Side-chain changes in a minibinder against 8-oxo-dGTP diphosphatase

The starting design was an 87-residue minibinder that laid two helices against 8-oxo-dGTP diphosphatase from Verrucomicrobiaceae.

Target: MGVVLDVVCALITREESVLLCQRADGDHLAGWWEFPGGKVEEGESAADAVRREIEEELACLIEIMEKPVLPSVEHDYPDRSLRLQGFRSRLADCSPEPCALEHAAIDWVPFGDVEEVALAEADRKLWNAARGVIEGGTPVRDGEEG

Starting design: SRPEKDEAFAAELNHIINYMYHRFPKYKHQLKELFLIAVKMLRDLENFQDHRQELLDAIRKQLKEGENSPEHAEALENLIKIVEAHQ

The predicted pose of the binder on its target:
């Protein structure tokens, strides 16, 4: 029924790689890869939603890089429309390493190799729209905690 | 400083829970609950003691209500001791 679903995800980068997560068994997209994220809850900002989802799915903490703002993408499913907003992120210096709490696997994929990954369609649209920003920007630096 | 000591403890706690998660895959749903609290402790140092108590309560609930192998129960009991020893 034409419901628009606002979903946020994190493009977490480290050393010219991005963290991708493999969807678990139990749905049509099992085995496909995605950027981690989820729905924005009532009373929650988009940035807080992505931080919460990353904590819940990966047990780690991210710092969102507010600029430049990544483009959002829309994707239509038969029963709903999805608006997917990506947040360029890095692991906070104090963060534990990501752990796959909900996904079948996680992997740090070099930017040049993302084309070889079986990304879900919405995530592929997002990567294609955002990769110029992601690859051309200055990602995280070690030692900014201080 | 107190916040730096609490941050270091929360980071170590997250490392321990990560280790447990990989060692005890049968109990991943229960360990995920503990992960959420431990990451919150690290994220929200201003309310560290509230989150610490929440963690202790969650571990104790899992020990009392969960069906745990002896090894997993021992790990949870050791985690309680570690959390209680901080401050």
């Amino acid at each position: 029924m034409g419901v628009v679903l606002d979903v946020v995800c994190a493009l977490i980068t480290r050393e010219e790689s991005v963290l991708l997560c493999q969807r678990a068994d139990g749905d049509h997209l099992a085995g496909w890869w995605e950027f981690p994220g989820g729905k924005v809850e009532e009373g929650e900002s988009a940035a807080d939603a992505v931080r919460r989802e990353i904590e819940e799915e990966l047990a780690c903490l991210i710092e969102i890089m507010e600029k430049p703002v990544l483009p959002s993408v829309e994707h239509d499913y038969p029963d709903r429309s999805l608006r997917l907003q990506g947040f360029r992120s890095r692991l906070a210096d104090c963060s534990p390493e990501p752990c796959a709490l909900e996904h079948a696997a996680i992997d740090w994929v070099p930017f040049g190799d993302v084309e070889e990954v079986a990304l879900a369609e919405a995530d592929r649209k997002l990567w294609n729209a955002a990769r110029g920003v992601i690859e051309g920007g200055t990602p995280v630096r070690d030692g900014e905690e201080g | 400083s107190r916040p730096e000591k609490d941050e270091a403890f929360a980071a170590e706690l997250n490392h321990i829970i990560n280790y447990m998660y990989h060692r005890f895959p049968k109990y991943k749903h229960q360990l995920k609950e503990l992960f959420l609290i431990a990451v919150k402790m690290l994220r929200d140092l201003e309310n560290f003691q509230d989150h610490r108590q929440e963690l202790l309560d969650a571990i104790r609930k899992q020990l009392k209500e969960g069906e745990n192998s002896p090894e997993h129960a021992e790990a949870l009991e050791n985690l309680i001791k570690i959390v209680e020893a901080h401050q």

Its first helix ran along a target loop, with Glu7 against Cys94, Asn14 against Pro96, and Tyr21 against Cys99 and Leu101. From its second helix, Phe35, Val39 and Leu42 covered a largely nonpolar target patch around Ala59 and Leu61, flanked by salt bridges from Lys32 to the target's Glu102 and from Arg43 to its Glu55. All structures and outcomes described here were computed, not measured in an assay.

1. Changing Lys32 to Ser sharply decreased predicted affinity, and the binder could no longer be placed reliably. Lysine had lain against the target's Leu101 while pairing with Glu102; serine, short and uncharged, could presumably do neither.

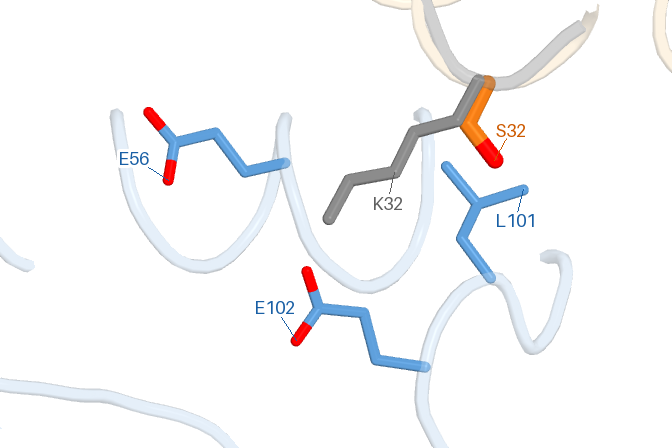
Lys32 to Ser, overlaid on the earlier pose near target Glu56, Leu101 and Glu102, with the old side chain gray, the new one orange and target residues blue. Each close-up shows one of several predicted models, with close polar atoms joined by dashes; the text counts only contacts that most of the models share.

2. With Phe35 to Met and Leu42 to Phe, computed binding fell steeply and the pose became uncertain. Phe35 had covered the target's Ala59, Cys99 and Leu101, and Leu42 its Leu61, Cys94 and Pro96. Both replacements were nonpolar, suggesting that shape also mattered.

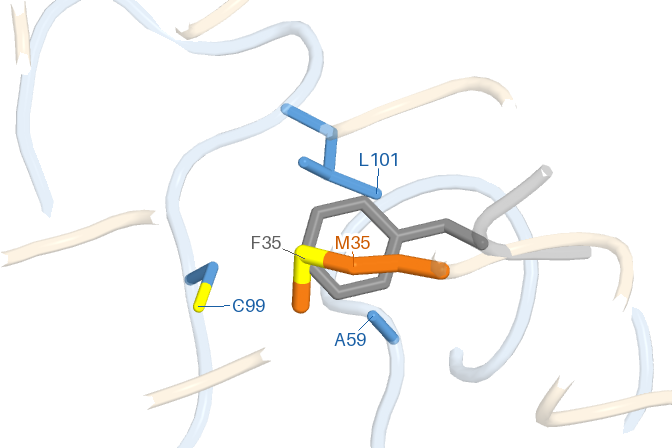
Phe35 to Met beside target Ala59, Cys99 and Leu101.

3. Lys32 to Tyr made the modelled interface deteriorate badly, leaving no dependable pose. Tyrosine offered bulk for the target's Leu101 but no charge for Glu102, so the lost salt bridge was a plausible cause, as with serine.

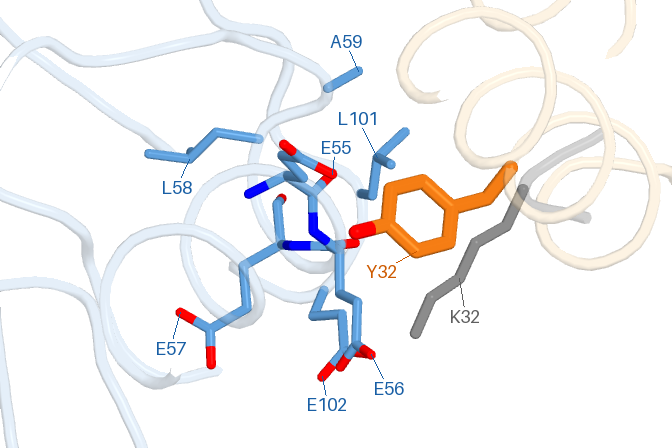
Lys32 to Tyr, overlaid on the earlier pose near target Glu55 to Ala59, Leu101 and Glu102.

4. Combining Tyr21 to Val with Val39 to Glu greatly decreased predicted affinity, and no arrangement emerged with confidence. The first change removed a ring from the target's Cys99 and Leu101; the second put an acid where valine had touched Glu55, Ala59 and Leu61. Either could have been responsible.

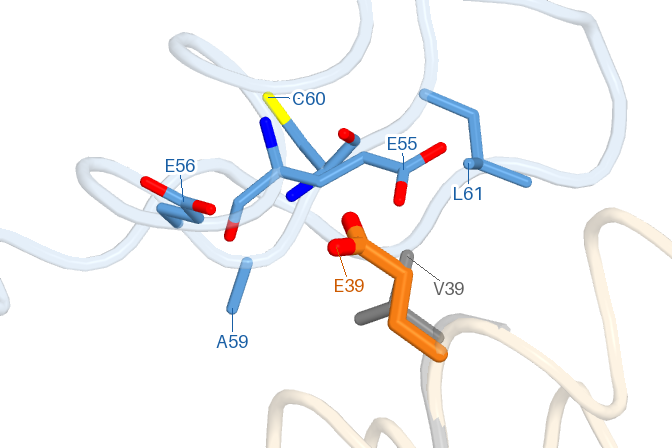
Val39 to Glu, overlaid on the earlier pose near target Glu55, Glu56 and Ala59 to Leu61.

5. When Leu36 was changed to Tyr, computed binding went down and the placement was unreliable. Leucine had only grazed the target's Glu55 and Glu56, so there may have been little room for a ring.

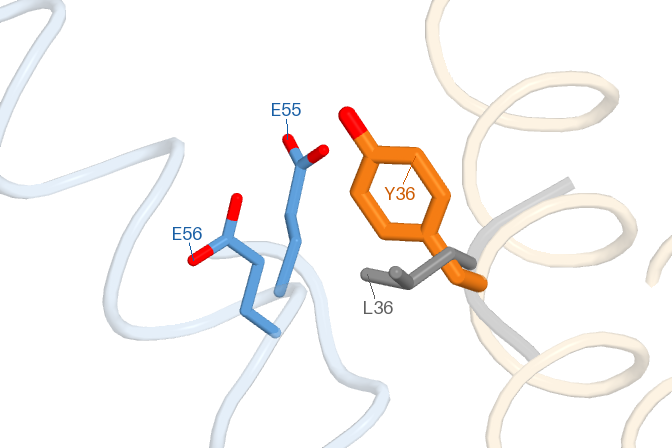
Leu36 to Tyr beside target Glu55 and Glu56.

6. Phe35 to Val with Leu42 to Lys caused a severe deterioration of the modelled interface, with no trustworthy pose. Valine offered less cover for the target's Ala59, Cys99 and Leu101, while lysine brought charge to the nonpolar Leu61, Cys94 and Pro96. Their effects could not be separated.

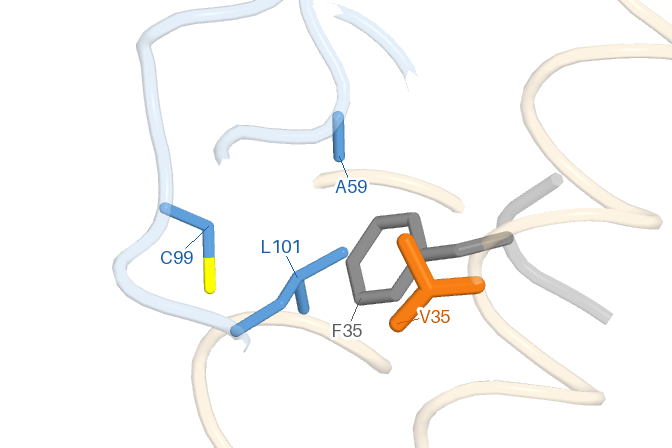
Phe35 to Val beside target Ala59, Cys99 and Leu101.

7. Leu36 to Lys decreased predicted affinity markedly and left the pose unresolved, although the target's Glu55 and Glu56 might have welcomed a positive charge. Taken with the tyrosine variant, this suggested a preference for a compact nonpolar residue.

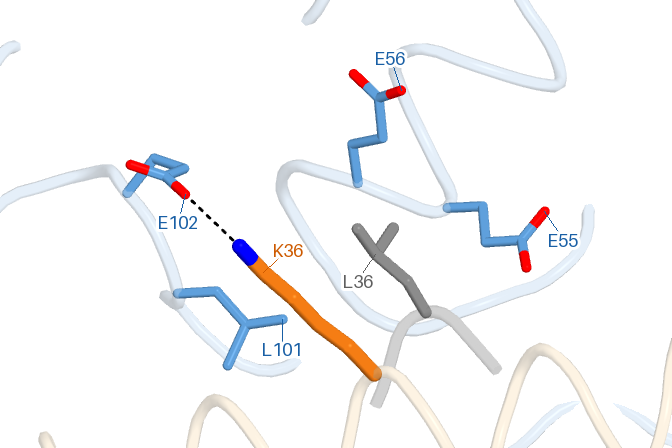
Leu36 to Lys with target Glu55, Glu56, Leu101 and Glu102.

8. After Glu7 was changed to Asp, computed binding dropped a long way and the binder had no reliable position. Glutamate's contact with the target's Cys94 hardly explained so large a response to shortening the side chain.

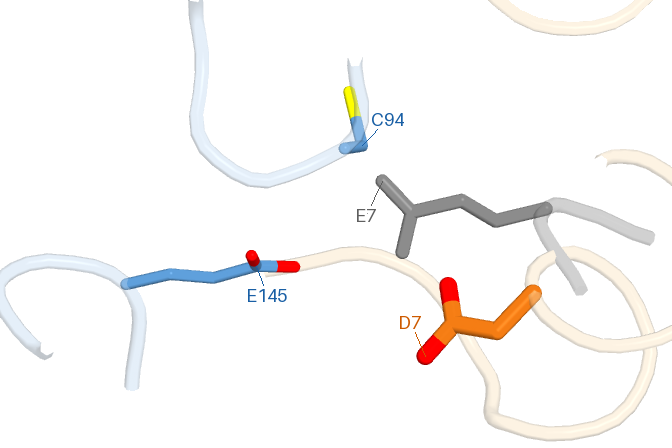
Glu7 to Asp, overlaid on the earlier pose with target Cys94 and Glu145.

9. Changing Asn14 to Leu greatly increased predicted affinity, and this variant became the best design so far. Asparagine had touched the target's Pro96; leucine reached both Pro96 and Leu61, probably suiting their hydrocarbon surfaces better than an amide. The binder shifted, bringing its His15 and Asn18 against Pro96 and letting His15 hydrogen-bond to the target backbone at Cys94. Meanwhile, Phe35 left the target's Cys99, and Val39 left Glu55 and Ala59.

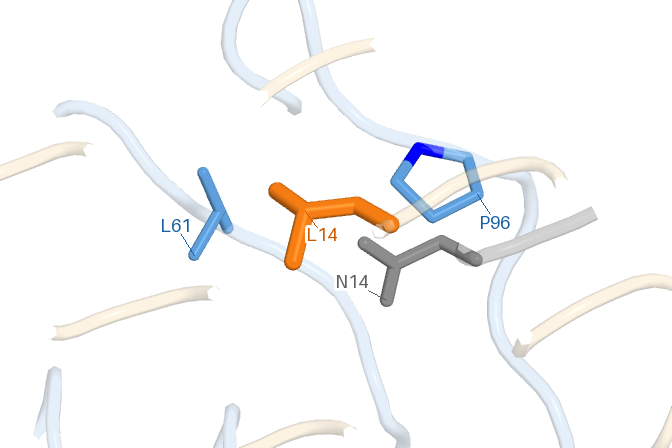
Asn14 to Leu beside target Leu61 and Pro96.

10. With Asn18 to Val and His22 to Arg, the modelled interface improved, and both changes were carried forward. Valine kept the contact with the target's Pro96 but gave up a hydrogen bond to the Glu97 backbone. Arginine brushed target residues Glu97 to Cys99, where histidine had grazed only Cys99, and the binder's Phe35 exchanged Pro96 for Glu55. Nonpolar cover for the proline or a positive charge near Glu97 may have helped.

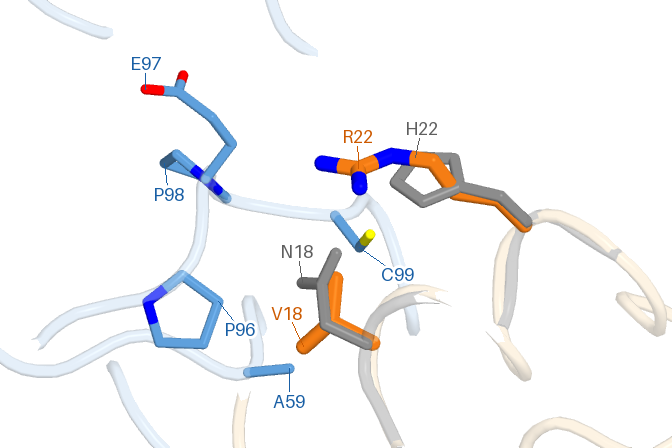
Asn18 to Val and His22 to Arg with target Ala59 and Pro96 to Cys99.

11. Arg43 to Lys left computed binding essentially unchanged and was not kept. Both residues formed a salt bridge with the target's Glu55, suggesting that either positive side chain would serve. Neighbouring adjustments, including new hydrogen bonds from the binder's Tyr21 and Arg22 to the target backbone, brought no net benefit.

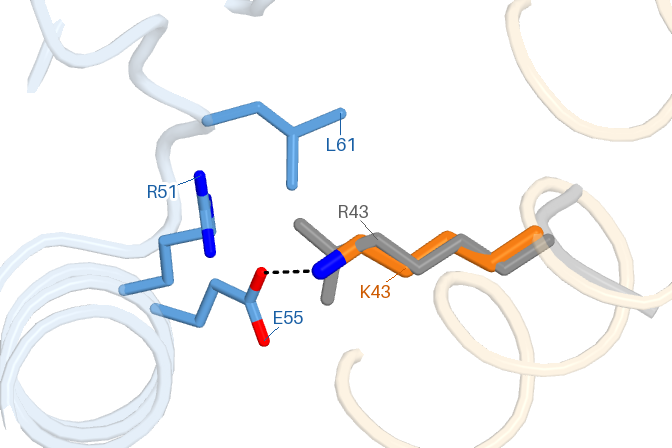
Arg43 to Lys near target Arg51, Glu55 and Leu61.

12. Phe35 to Leu with Val39 to Ile decreased predicted affinity substantially. Residue 35 kept the target's Ala59 but traded Glu55 for Leu101, while residue 39 added Glu55 to its Leu61 contact. The pose shifted, parting the binder's Leu14, Val18 and Tyr21 from Leu61, Pro96 and Ala59 respectively. These conservative changes had apparently loosened the first helix.

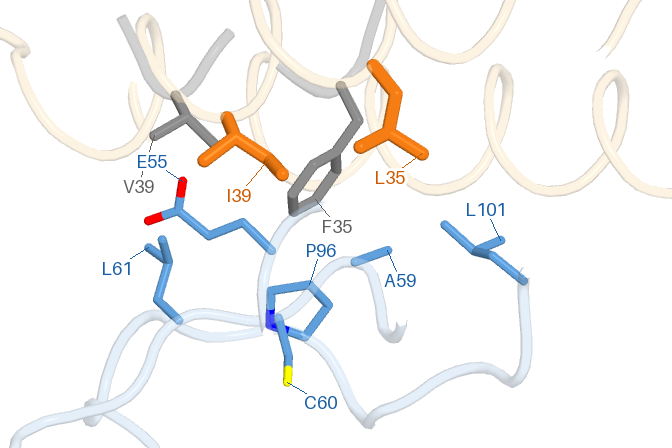
Phe35 to Leu and Val39 to Ile among target Glu55, Ala59 to Leu61, Pro96 and Leu101.

13. Changing both Lys32 and Arg43 to Asn sent computed binding far down. The salt bridges to the target's Glu102 and Glu55 vanished, neither asparagine held a lasting contact, and the binder adopted a different pose. The charges may have helped position the second helix.

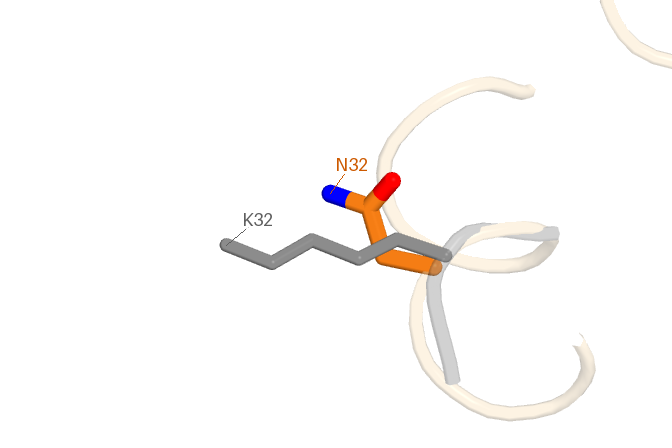
Lys32 to Asn, with the old binder overlaid on the new pose and no target residue close enough to draw.

14. Under Val18 to Leu and Phe35 to Asn, the modelled interface deteriorated severely and no credible pose remained. Leucine might have crowded the target's Pro96, or the small polar asparagine might have failed to replace the ring against Glu55 and Ala59.

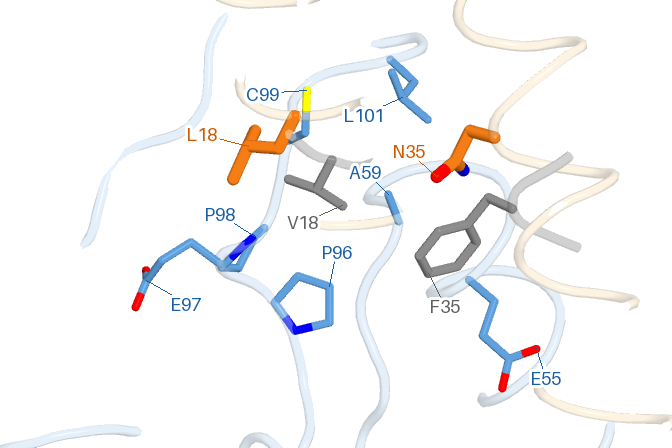
Val18 to Leu and Phe35 to Asn near target Glu55, Ala59, Pro96 to Cys99 and Leu101.

15. Lys28 to Glu with Val39 to Ser produced a large decrease in predicted affinity. Lysine had rested on the target's Leu101 and hydrogen-bonded to its backbone, whereas glutamate scarcely reached it. Serine traded valine's contact with the target's Leu61 for a hydrogen bond to Glu55, which evidently did not offset the losses.

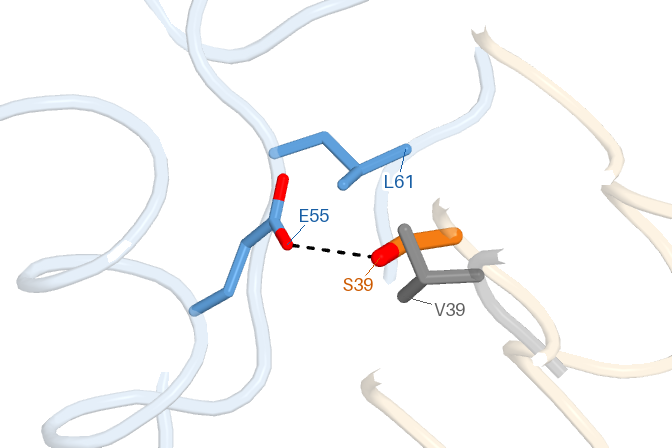
Val39 to Ser beside target Glu55 and Leu61.

16. When Phe35 was changed to Tyr, computed binding went down sharply. Tyrosine still touched the target's Ala59 and gained hydrogen bonds to the backbone of Ala59 and Cys60, but both it and the binder's Leu36 lost contact with Glu55. Accommodating the hydroxyl probably cost more than those bonds returned.

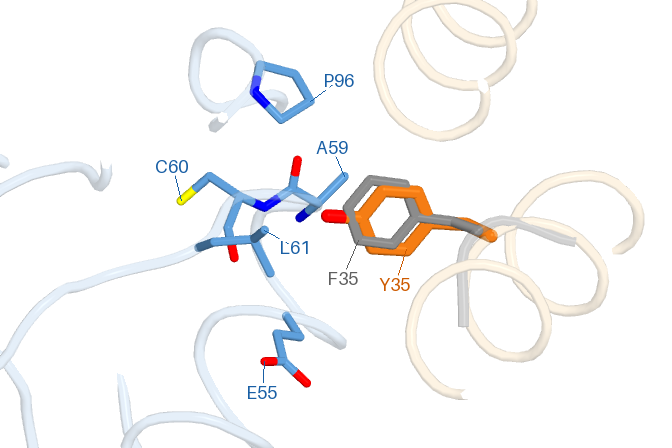
Phe35 to Tyr among target Glu55, Ala59 to Leu61 and Pro96.

17. Tyr21 to Leu with Leu42 to Tyr increased predicted affinity, and both changes were kept. Leu21 retained the target's Leu101 while releasing Ala59 and Cys99. Tyr42 sat against the target's Leu61 and Cys94, which leucine by then only skimmed. The binder's Arg22 gained a hydrogen bond to the Glu97 backbone and Lys32 regained Leu101, although Val39 left Leu61. The ring may have filled a gap, but neither change was tested alone, and phenylalanine at 42 had been part of an unfavourable pair in the starting design.

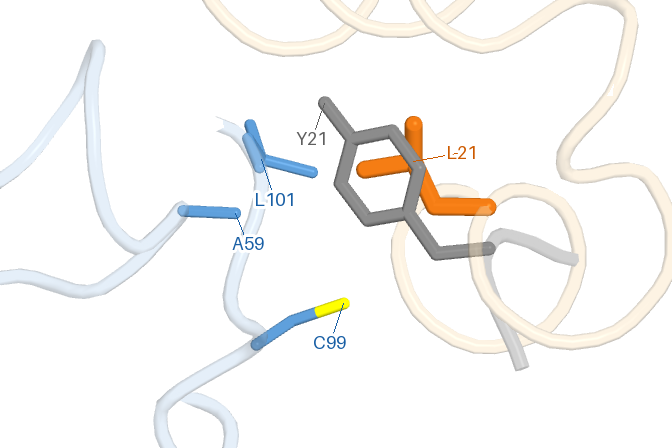
Tyr21 to Leu beside target Ala59, Cys99 and Leu101.

Variant 17 was the best design overall, with a confidently modelled interface and far higher predicted affinity than the start. It carried Asn14 to Leu, Asn18 to Val, Tyr21 to Leu, His22 to Arg and Leu42 to Tyr.

Final design: SRPEKDEAFAAELLHIIVYMLRRFPKYKHQLKELFLIAVKMYRDLENFQDHRQELLDAIRKQLKEGENSPEHAEALENLIKIVEAHQ

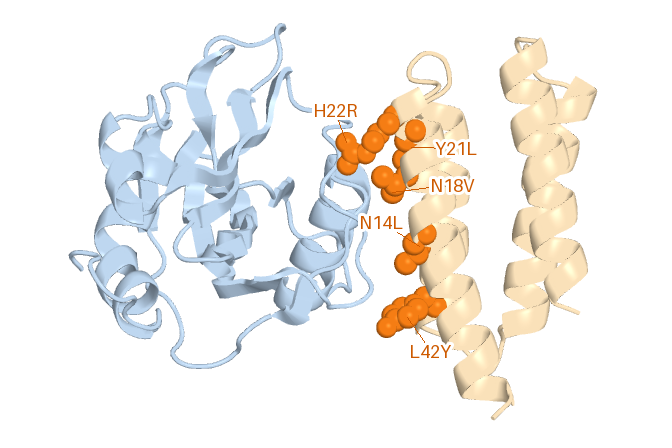
The final complex, with the target pale blue, the binder pale orange and side chains differing from the start as orange spheres.

The predictions favored nonpolar cover for the target's Leu61 and Pro96, most clearly from leucine at binder position 14. They also favored, in pairs, Val18 on Pro96 with Arg22 along the loop, and Leu21 on Leu101 with Tyr42 on Leu61 and Cys94. The binder's His15, Arg22 and Lys28 supplied hydrogen bonds to the target backbone. On the second helix, the preferred residues were phenylalanine at 35 over Ala59 and Leu61, leucine at 36 against Glu55 and Glu56, lysine at 32 for Glu102, and arginine or lysine at 43 for Glu55.

The models argued against removing those charges, placing tyrosine or lysine at 36, shortening Glu7, or replacing Phe35, even with a ring that added hydrogen bonds. Changes at binder positions 28 and 39 were also disfavored, though only ever alongside another change.